# Nanobody variants against a Nostoc winged helix protein

The target is an ArnR1-like winged helix-turn-helix domain-containing protein from an unclassified Nostoc.

Target sequence: MDFNQIEKVFDIASKLIQSSEENPKLTVYHLIYDNAGLGHVELEQTLVLLKESDLISFRAKVFNDLDPIYLTHKGLQKYLQLRQARE

Starting nanobody, numbered sequentially rather than by an antibody scheme: EVQLVESGGGVVQPGGSLRLSCAASGFTFSSYNMAWYRQAAGIERELIASIGSSGITARVDSVKGRFTISRDNSENTMYLQMNSLRAEDTGLYYCARTEGFLYPADYWGQGTLVTVSS

All structures and binding outcomes here are computed predictions, not laboratory measurements.

## CDR2 and the target's N-terminus

Problem: Does p.Ala58Met in the binder compromise predicted binding relative to the starting nanobody?

Solution: Yes, severely. Ala58 in CDR2 rests against target Met1 and Phe3, whereas methionine yields no reliable model of the complex. The space probably suits only a small side chain. The start remains the working design, which is replaced only when a variant beats it.

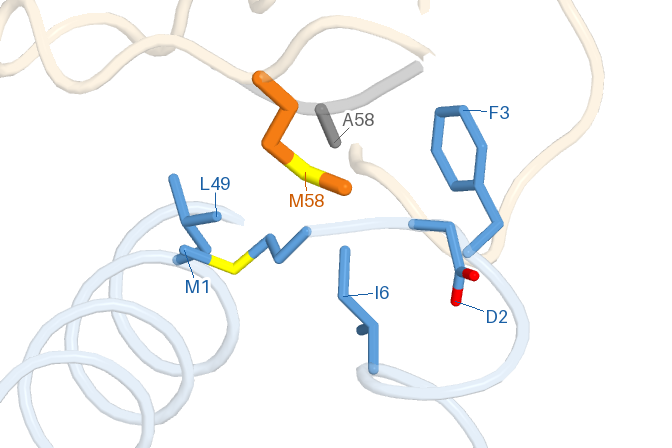
Binder p.Ala58Met, with the old side chain gray, the new one orange, and target residues including Met1 and Phe3 blue. Dashes in these pictures mark polar contacts in a single prediction; the description keeps to bonds found in a majority of the models.

Problem: Which better describes the p.Gly52His variant: a stronger binder than the working design, or a weaker one?

Solution: A far weaker one, by prediction. Binder Gly52 only grazes target Leu49 and Glu52, and with histidine the docking becomes uncertain. Glycine's light contact may conceal a lack of room for a side chain.

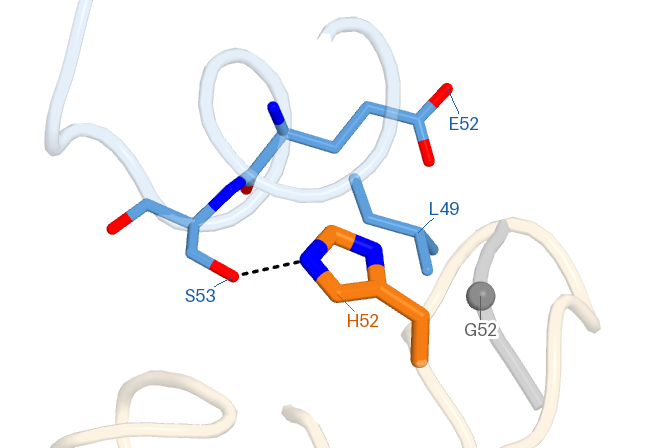
Binder p.Gly52His beside target Leu49, Glu52 and Ser53.

Problem: Will the target be bound less tightly after p.Ser54Tyr + p.Arg59Tyr?

Solution: Yes, less tightly, as modelled. Binder Ser54 hydrogen-bonds to target Glu52, and binder Arg59 bonds to and packs against target Met1. The tyrosines may disturb either site, but the variant cannot be placed confidently, and neither change is isolated here.

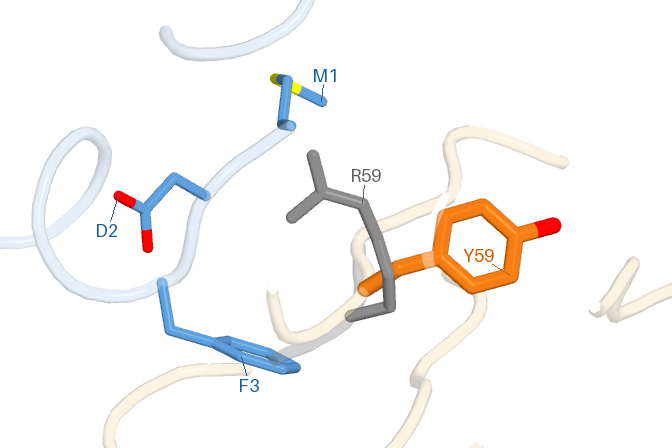
Binder p.Arg59Tyr near target Met1, Asp2 and Phe3.

Problem: What's the likely effect of p.Thr57Leu?

Solution: A large predicted loss in binding. Binder Thr57 meets target Met1 through a hydrogen bond between backbones, which leucine could in principle keep. Yet no dependable complex emerges, and the contacts do not explain why.

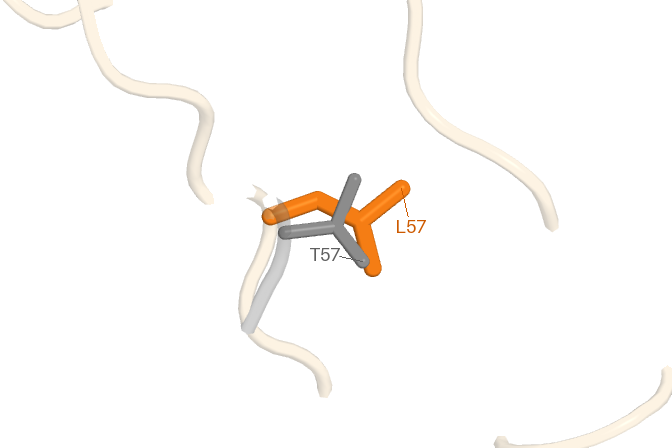
Binder p.Thr57Leu, with no target residue close enough to draw.

## The surface around target Phe3 and Glu52

Problem: Keep or toss p.Ser53Leu + p.Phe101Leu?

Solution: Keep; predicted binding improves, and both changes enter the working design. Binder Ser53 hardly reaches target Glu52, while Leu53 packs against it and adds a hydrogen bond from its own backbone. In CDR3, Leu101 retains phenylalanine's contacts with target Phe3, Ile6 and Ser53 but trades Glu7 for Leu49, plausibly a better partner for a nonpolar side chain.

Binder Asn33 also gains a hydrogen bond to the backbone of target Glu52, and binder Tyr103 reaches target Lys74. Neither change can be credited alone.

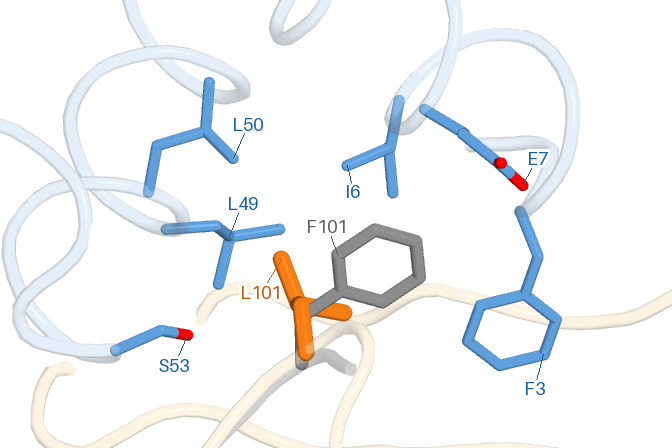
Binder p.Phe101Leu among target Phe3, Ile6, Glu7 and Leu49.

Problem: Is the p.Ala58Met variant of this new working design predicted to be the better binder?

Solution: No, it is predicted to be far worse. Binder Ala58 still lies against target Phe3, and methionine leaves the complex unresolved. The new leucines apparently make no extra room here.

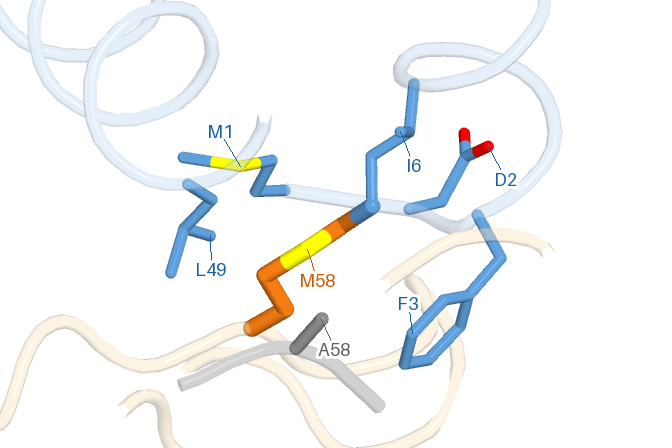
Binder p.Ala58Met near target Met1, Phe3 and Ile6.

Problem: Does p.Gly52Val compromise binding relative to the working design?

Solution: Yes, a steep drop is predicted. Binder Gly52 skims target Leu49 and Glu52, while valine gives no trustworthy arrangement. Its branched side chain may crowd the site or resist a backbone shape that glycine allows.

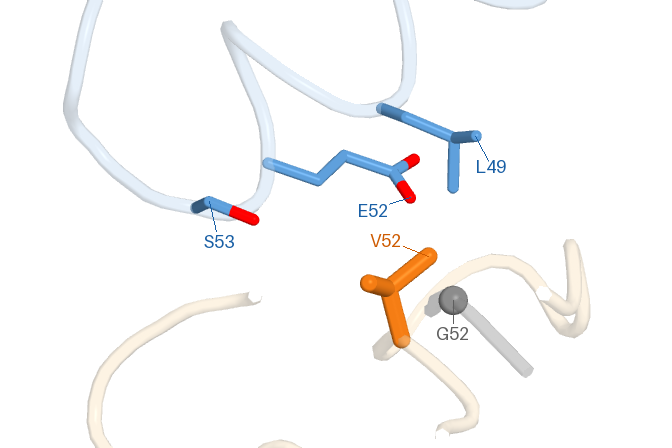
Binder p.Gly52Val facing target Leu49, Glu52 and Ser53.

Problem: Is the p.Arg59Tyr variant a stronger binder than the working design, or a weaker one?

Solution: A weaker one, as computed. The backbone pairing with target Met1 survives, and binder Tyr103 even gains a hydrogen bond to the backbone of target Lys74. These contacts leave the loss unexplained.

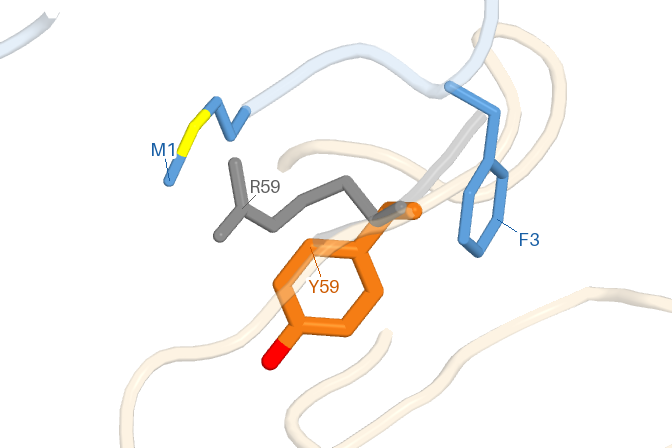
Binder p.Arg59Tyr alongside target Met1 and Phe3.

Problem: Will the target be bound less tightly after p.Gly52Ile + p.Tyr103Phe?

Solution: Yes, much less tightly in the prediction. Beforehand, binder Gly52 brushes target Leu49 and Glu52, and binder Tyr103 lies against target Leu55, Lys74 and Lys78. Afterwards, the binding geometry is uncertain. The histidine and valine results make Ile52 the likelier cause, though Phe103 is not tested separately.

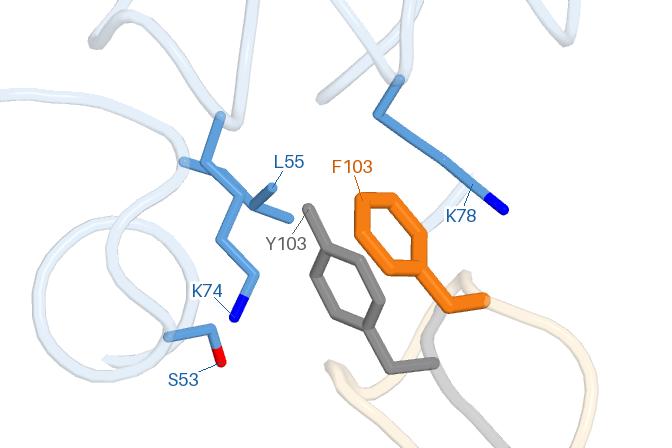
Binder p.Tyr103Phe near target Leu55, Lys74 and Lys78.

Problem: What's the likely effect of p.Ile56Arg + p.Arg59Tyr?

Solution: A large loss in binding is expected. Binder Ile56 packs against target Gln45, Val48 and Leu49, and binder Arg59 pairs with the backbone of target Met1; the variant has no convincing fit. Since p.Arg59Tyr alone costs less, putting a charged arginine on this mostly nonpolar patch probably adds harm.

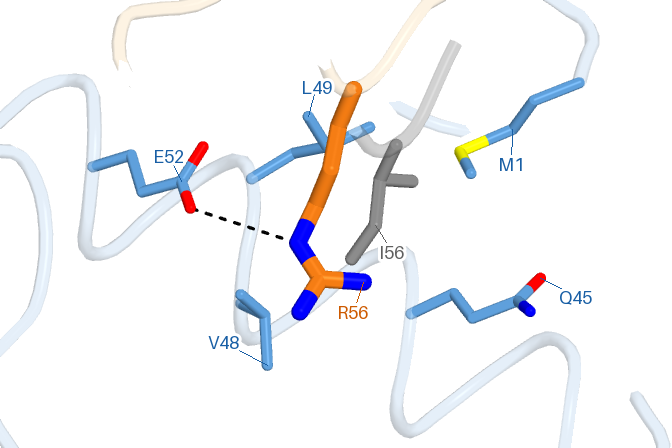
Binder p.Ile56Arg by target Gln45, Val48 and Leu49.

## The surface from target Glu52 to Lys78

Problem: Keep or toss p.Leu101Phe + p.Leu102Ile?

Solution: Toss; predicted binding worsens sharply. Binder Phe101 gives up target Leu49 and returns to Glu7. Binder Ile102 keeps leucine's contacts with target Phe10, Leu55 and Lys78 but loses Glu7. All these binder side chains are hydrophobic, so shape probably matters, though the two effects cannot be separated.

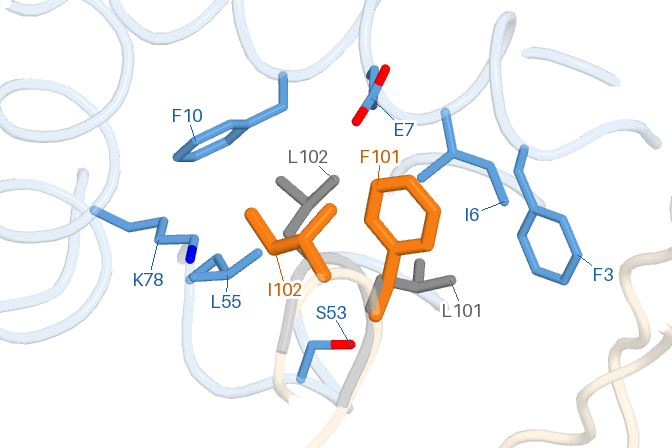
Binder p.Leu101Phe + p.Leu102Ile with target Phe3, Glu7, Phe10, Leu55 and Lys78.

Problem: Is the p.Ser54His variant predicted to be the better binder here?

Solution: No, it is predicted to be worse. Binder Ser54 hydrogen-bonds to target Glu52 through both backbone and side chain. Histidine bonds through its side chain only, perhaps because its bulk pushes the loop away.

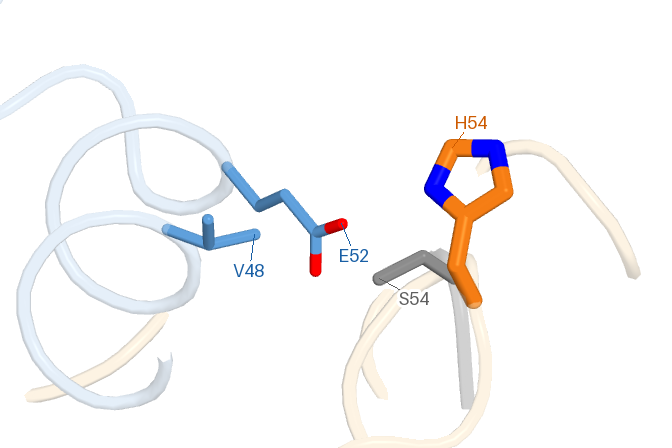
Binder p.Ser54His next to target Val48 and Glu52.

Problem: Does p.Tyr103Gln compromise binding relative to the working design?

Solution: No, it is a predicted improvement and is carried forward. Tyrosine's packing against target Leu55, Lys74 and Lys78 gives way to a hydrogen bond from glutamine to the backbone of target Ser53. A flexible amide may suit this partly polar surface better than an aromatic ring.

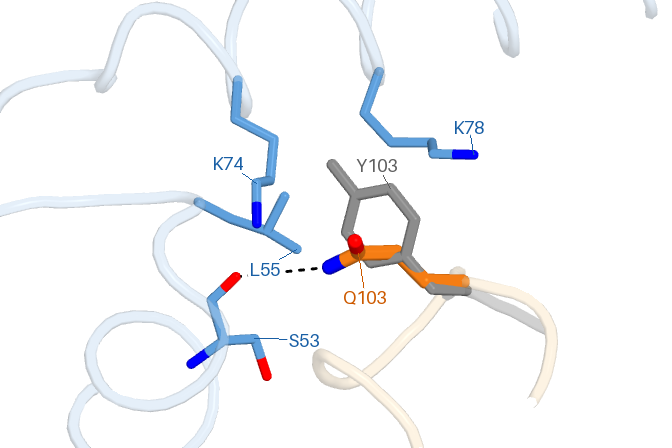
Binder p.Tyr103Gln among target Ser53, Leu55, Lys74 and Lys78.

Problem: With binder Gln103 in place, does p.Ala58Met make a stronger binder or a weaker one?

Solution: A much weaker one, as modelled. Alanine touches target Phe3, while methionine produces no credible placement, consistent with a tight space that the CDR3 change leaves unaltered.

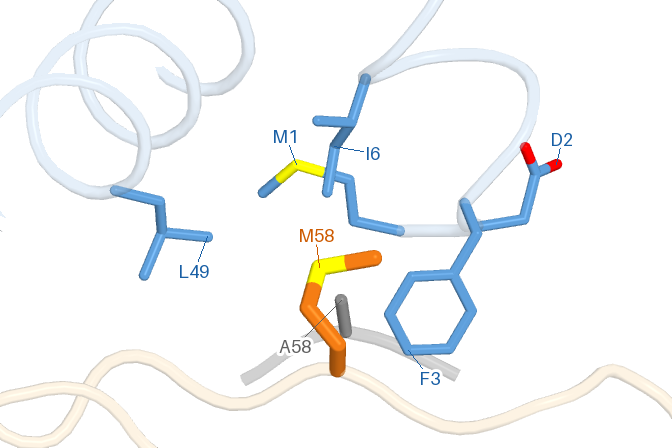
Binder p.Ala58Met with target Met1, Phe3 and Leu49.

Problem: Will the target be bound less tightly after p.Gly100Asp?

Solution: Yes, looser binding is predicted. Binder Gly100 scarcely meets target Ser53, whereas aspartate packs against target Leu55 and Lys74 and forms a salt bridge with Lys78. Binder Ala58 also picks up target Met1. However, binder Leu101 loses target Phe3 and Ile6, and that hydrophobic packing may be worth more than the new charge pair.

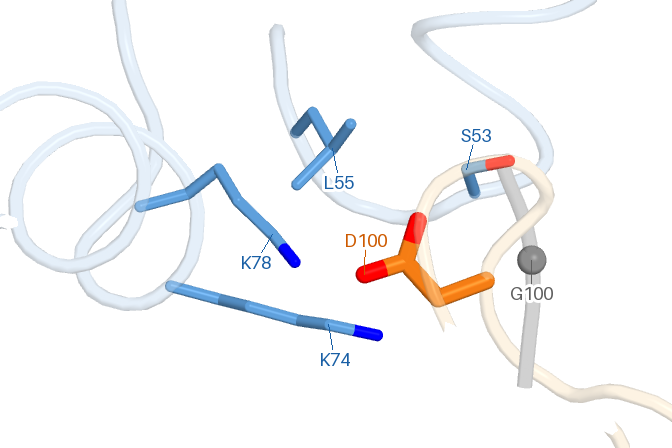
Binder p.Gly100Asp near target Ser53, Leu55, Lys74 and Lys78.

## Around target Leu49 and its neighbours

Problem: What's the likely effect of p.Ser54Phe?

Solution: A large loss in computed binding. Phenylalanine leans on target Glu52 without serine's hydrogen bonds, and binder Asn33 loses its bond to that glutamate's backbone. A nonpolar ring seems a poor substitute for a hydroxyl beside a carboxylate.

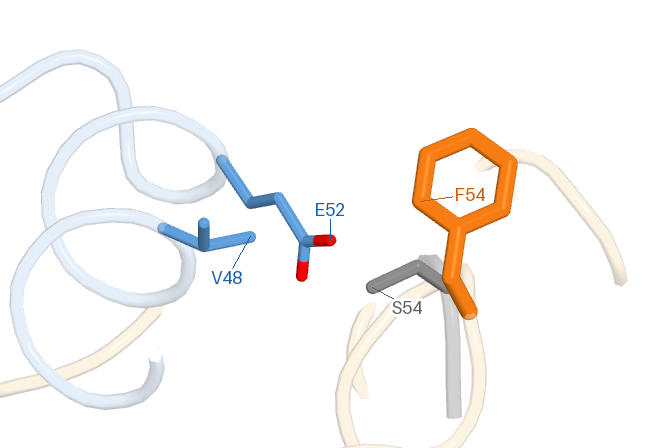
Binder p.Ser54Phe beside target Val48 and Glu52.

Problem: Keep or toss p.Gly52Asn?

Solution: Toss; predicted binding falls steeply. Glycine's faint contact with target Leu49 and Glu52 gives way to an ill-defined complex. Polar and nonpolar replacements fare alike, pointing to space or backbone geometry as the constraint.

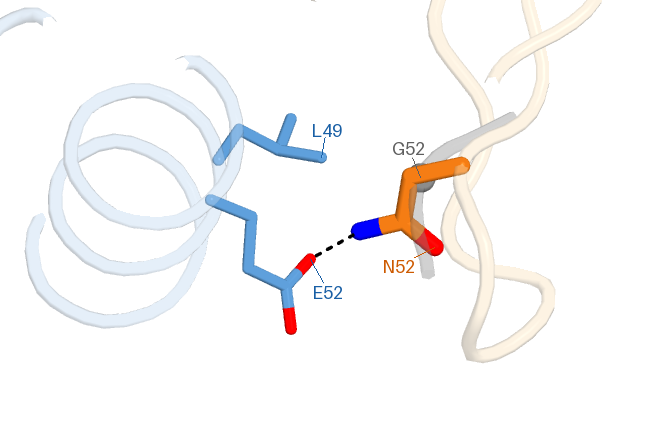
Binder p.Gly52Asn facing target Leu49 and Glu52.

Problem: Is the p.Ala58Leu variant predicted to be the better binder here?

Solution: No, it is predicted to be far worse. Alanine's methyl group sits against target Phe3, and leucine, like methionine, gives no reliable docking. Hydrophobic character apparently cannot make up for excess size.

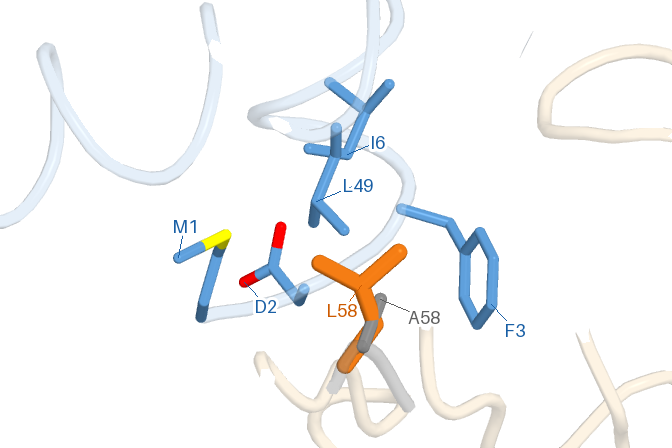
Binder p.Ala58Leu near target Phe3, Ile6 and Leu49.

Problem: Does p.Asn33Phe compromise binding relative to the working design?

Solution: No, predicted binding improves, and the change is kept. Asn33 in CDR1 hydrogen-bonds to the backbone of target Glu52, while phenylalanine packs across target Leu49, Glu52 and Ser53. Binder Gln103 also gains a hydrogen bond to target Lys74. Together, these gains plausibly outweigh the lost bond.

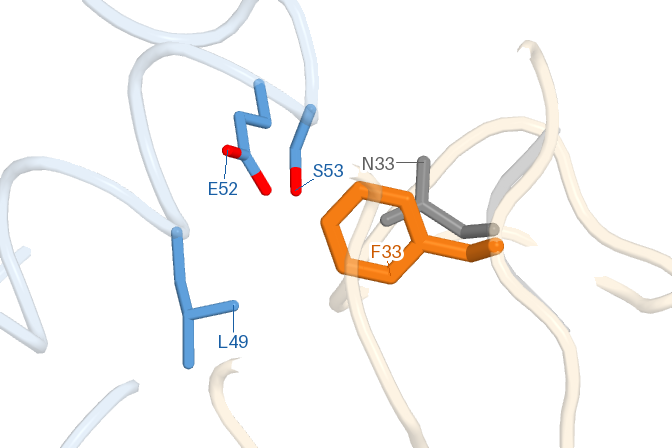
Binder p.Asn33Phe against target Leu49, Glu52 and Ser53.

## The interface as a whole

The best design overall carries p.Asn33Phe + p.Ser53Leu + p.Phe101Leu + p.Tyr103Gln. It is predicted to bind far better than the start, and its interface is modelled with confidence.

Final sequence: EVQLVESGGGVVQPGGSLRLSCAASGFTFSSYFMAWYRQAAGIERELIASIGLSGITARVDSVKGRFTISRDNSENTMYLQMNSLRAEDTGLYYCARTEGLLQPADYWGQGTLVTVSS

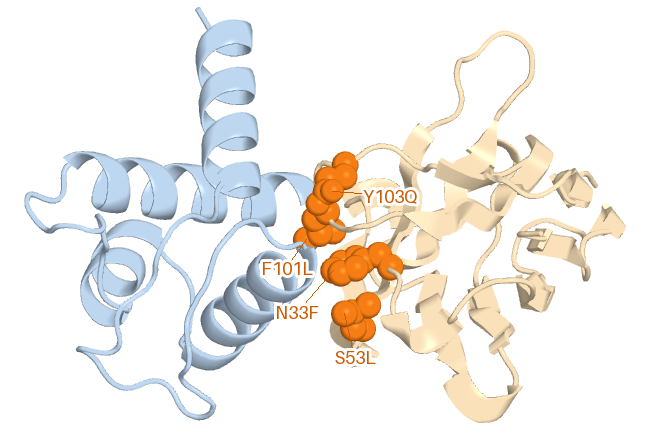
The whole final complex, with the target pale blue, the binder pale orange, and side chains that differ from the start as orange spheres.

The predictions favor well-fitted hydrophobic packing. Target Phe3 is surrounded by binder Leu47, Ser50, Ala58, Val60 and Leu101, and target Leu49 by binder Phe33, Ile56 and Leu101. Binder Leu102 extends the packing to target Phe10 and Leu55.

They also favor specific polar contacts. Binder Ser54 offers target Glu52 a small hydrogen-bond donor, supported by packing and a backbone bond from binder Leu53. Binder Arg59 pairs its backbone with those of target Met1 and Phe3. The amide of binder Gln103 reaches target Ser53 and Lys74, and binder Glu99 forms a salt bridge with that lysine.

On the binder, the predictions argue against replacing Gly52, enlarging Ala58 or putting a ring at position 54. They also disfavor leucine at 57, tyrosine at 59, aspartate at 100 and, probably, arginine at 56. This target appears to reward extra bulk only where there is room, and new contacts only when the packing around its Phe3 stays intact.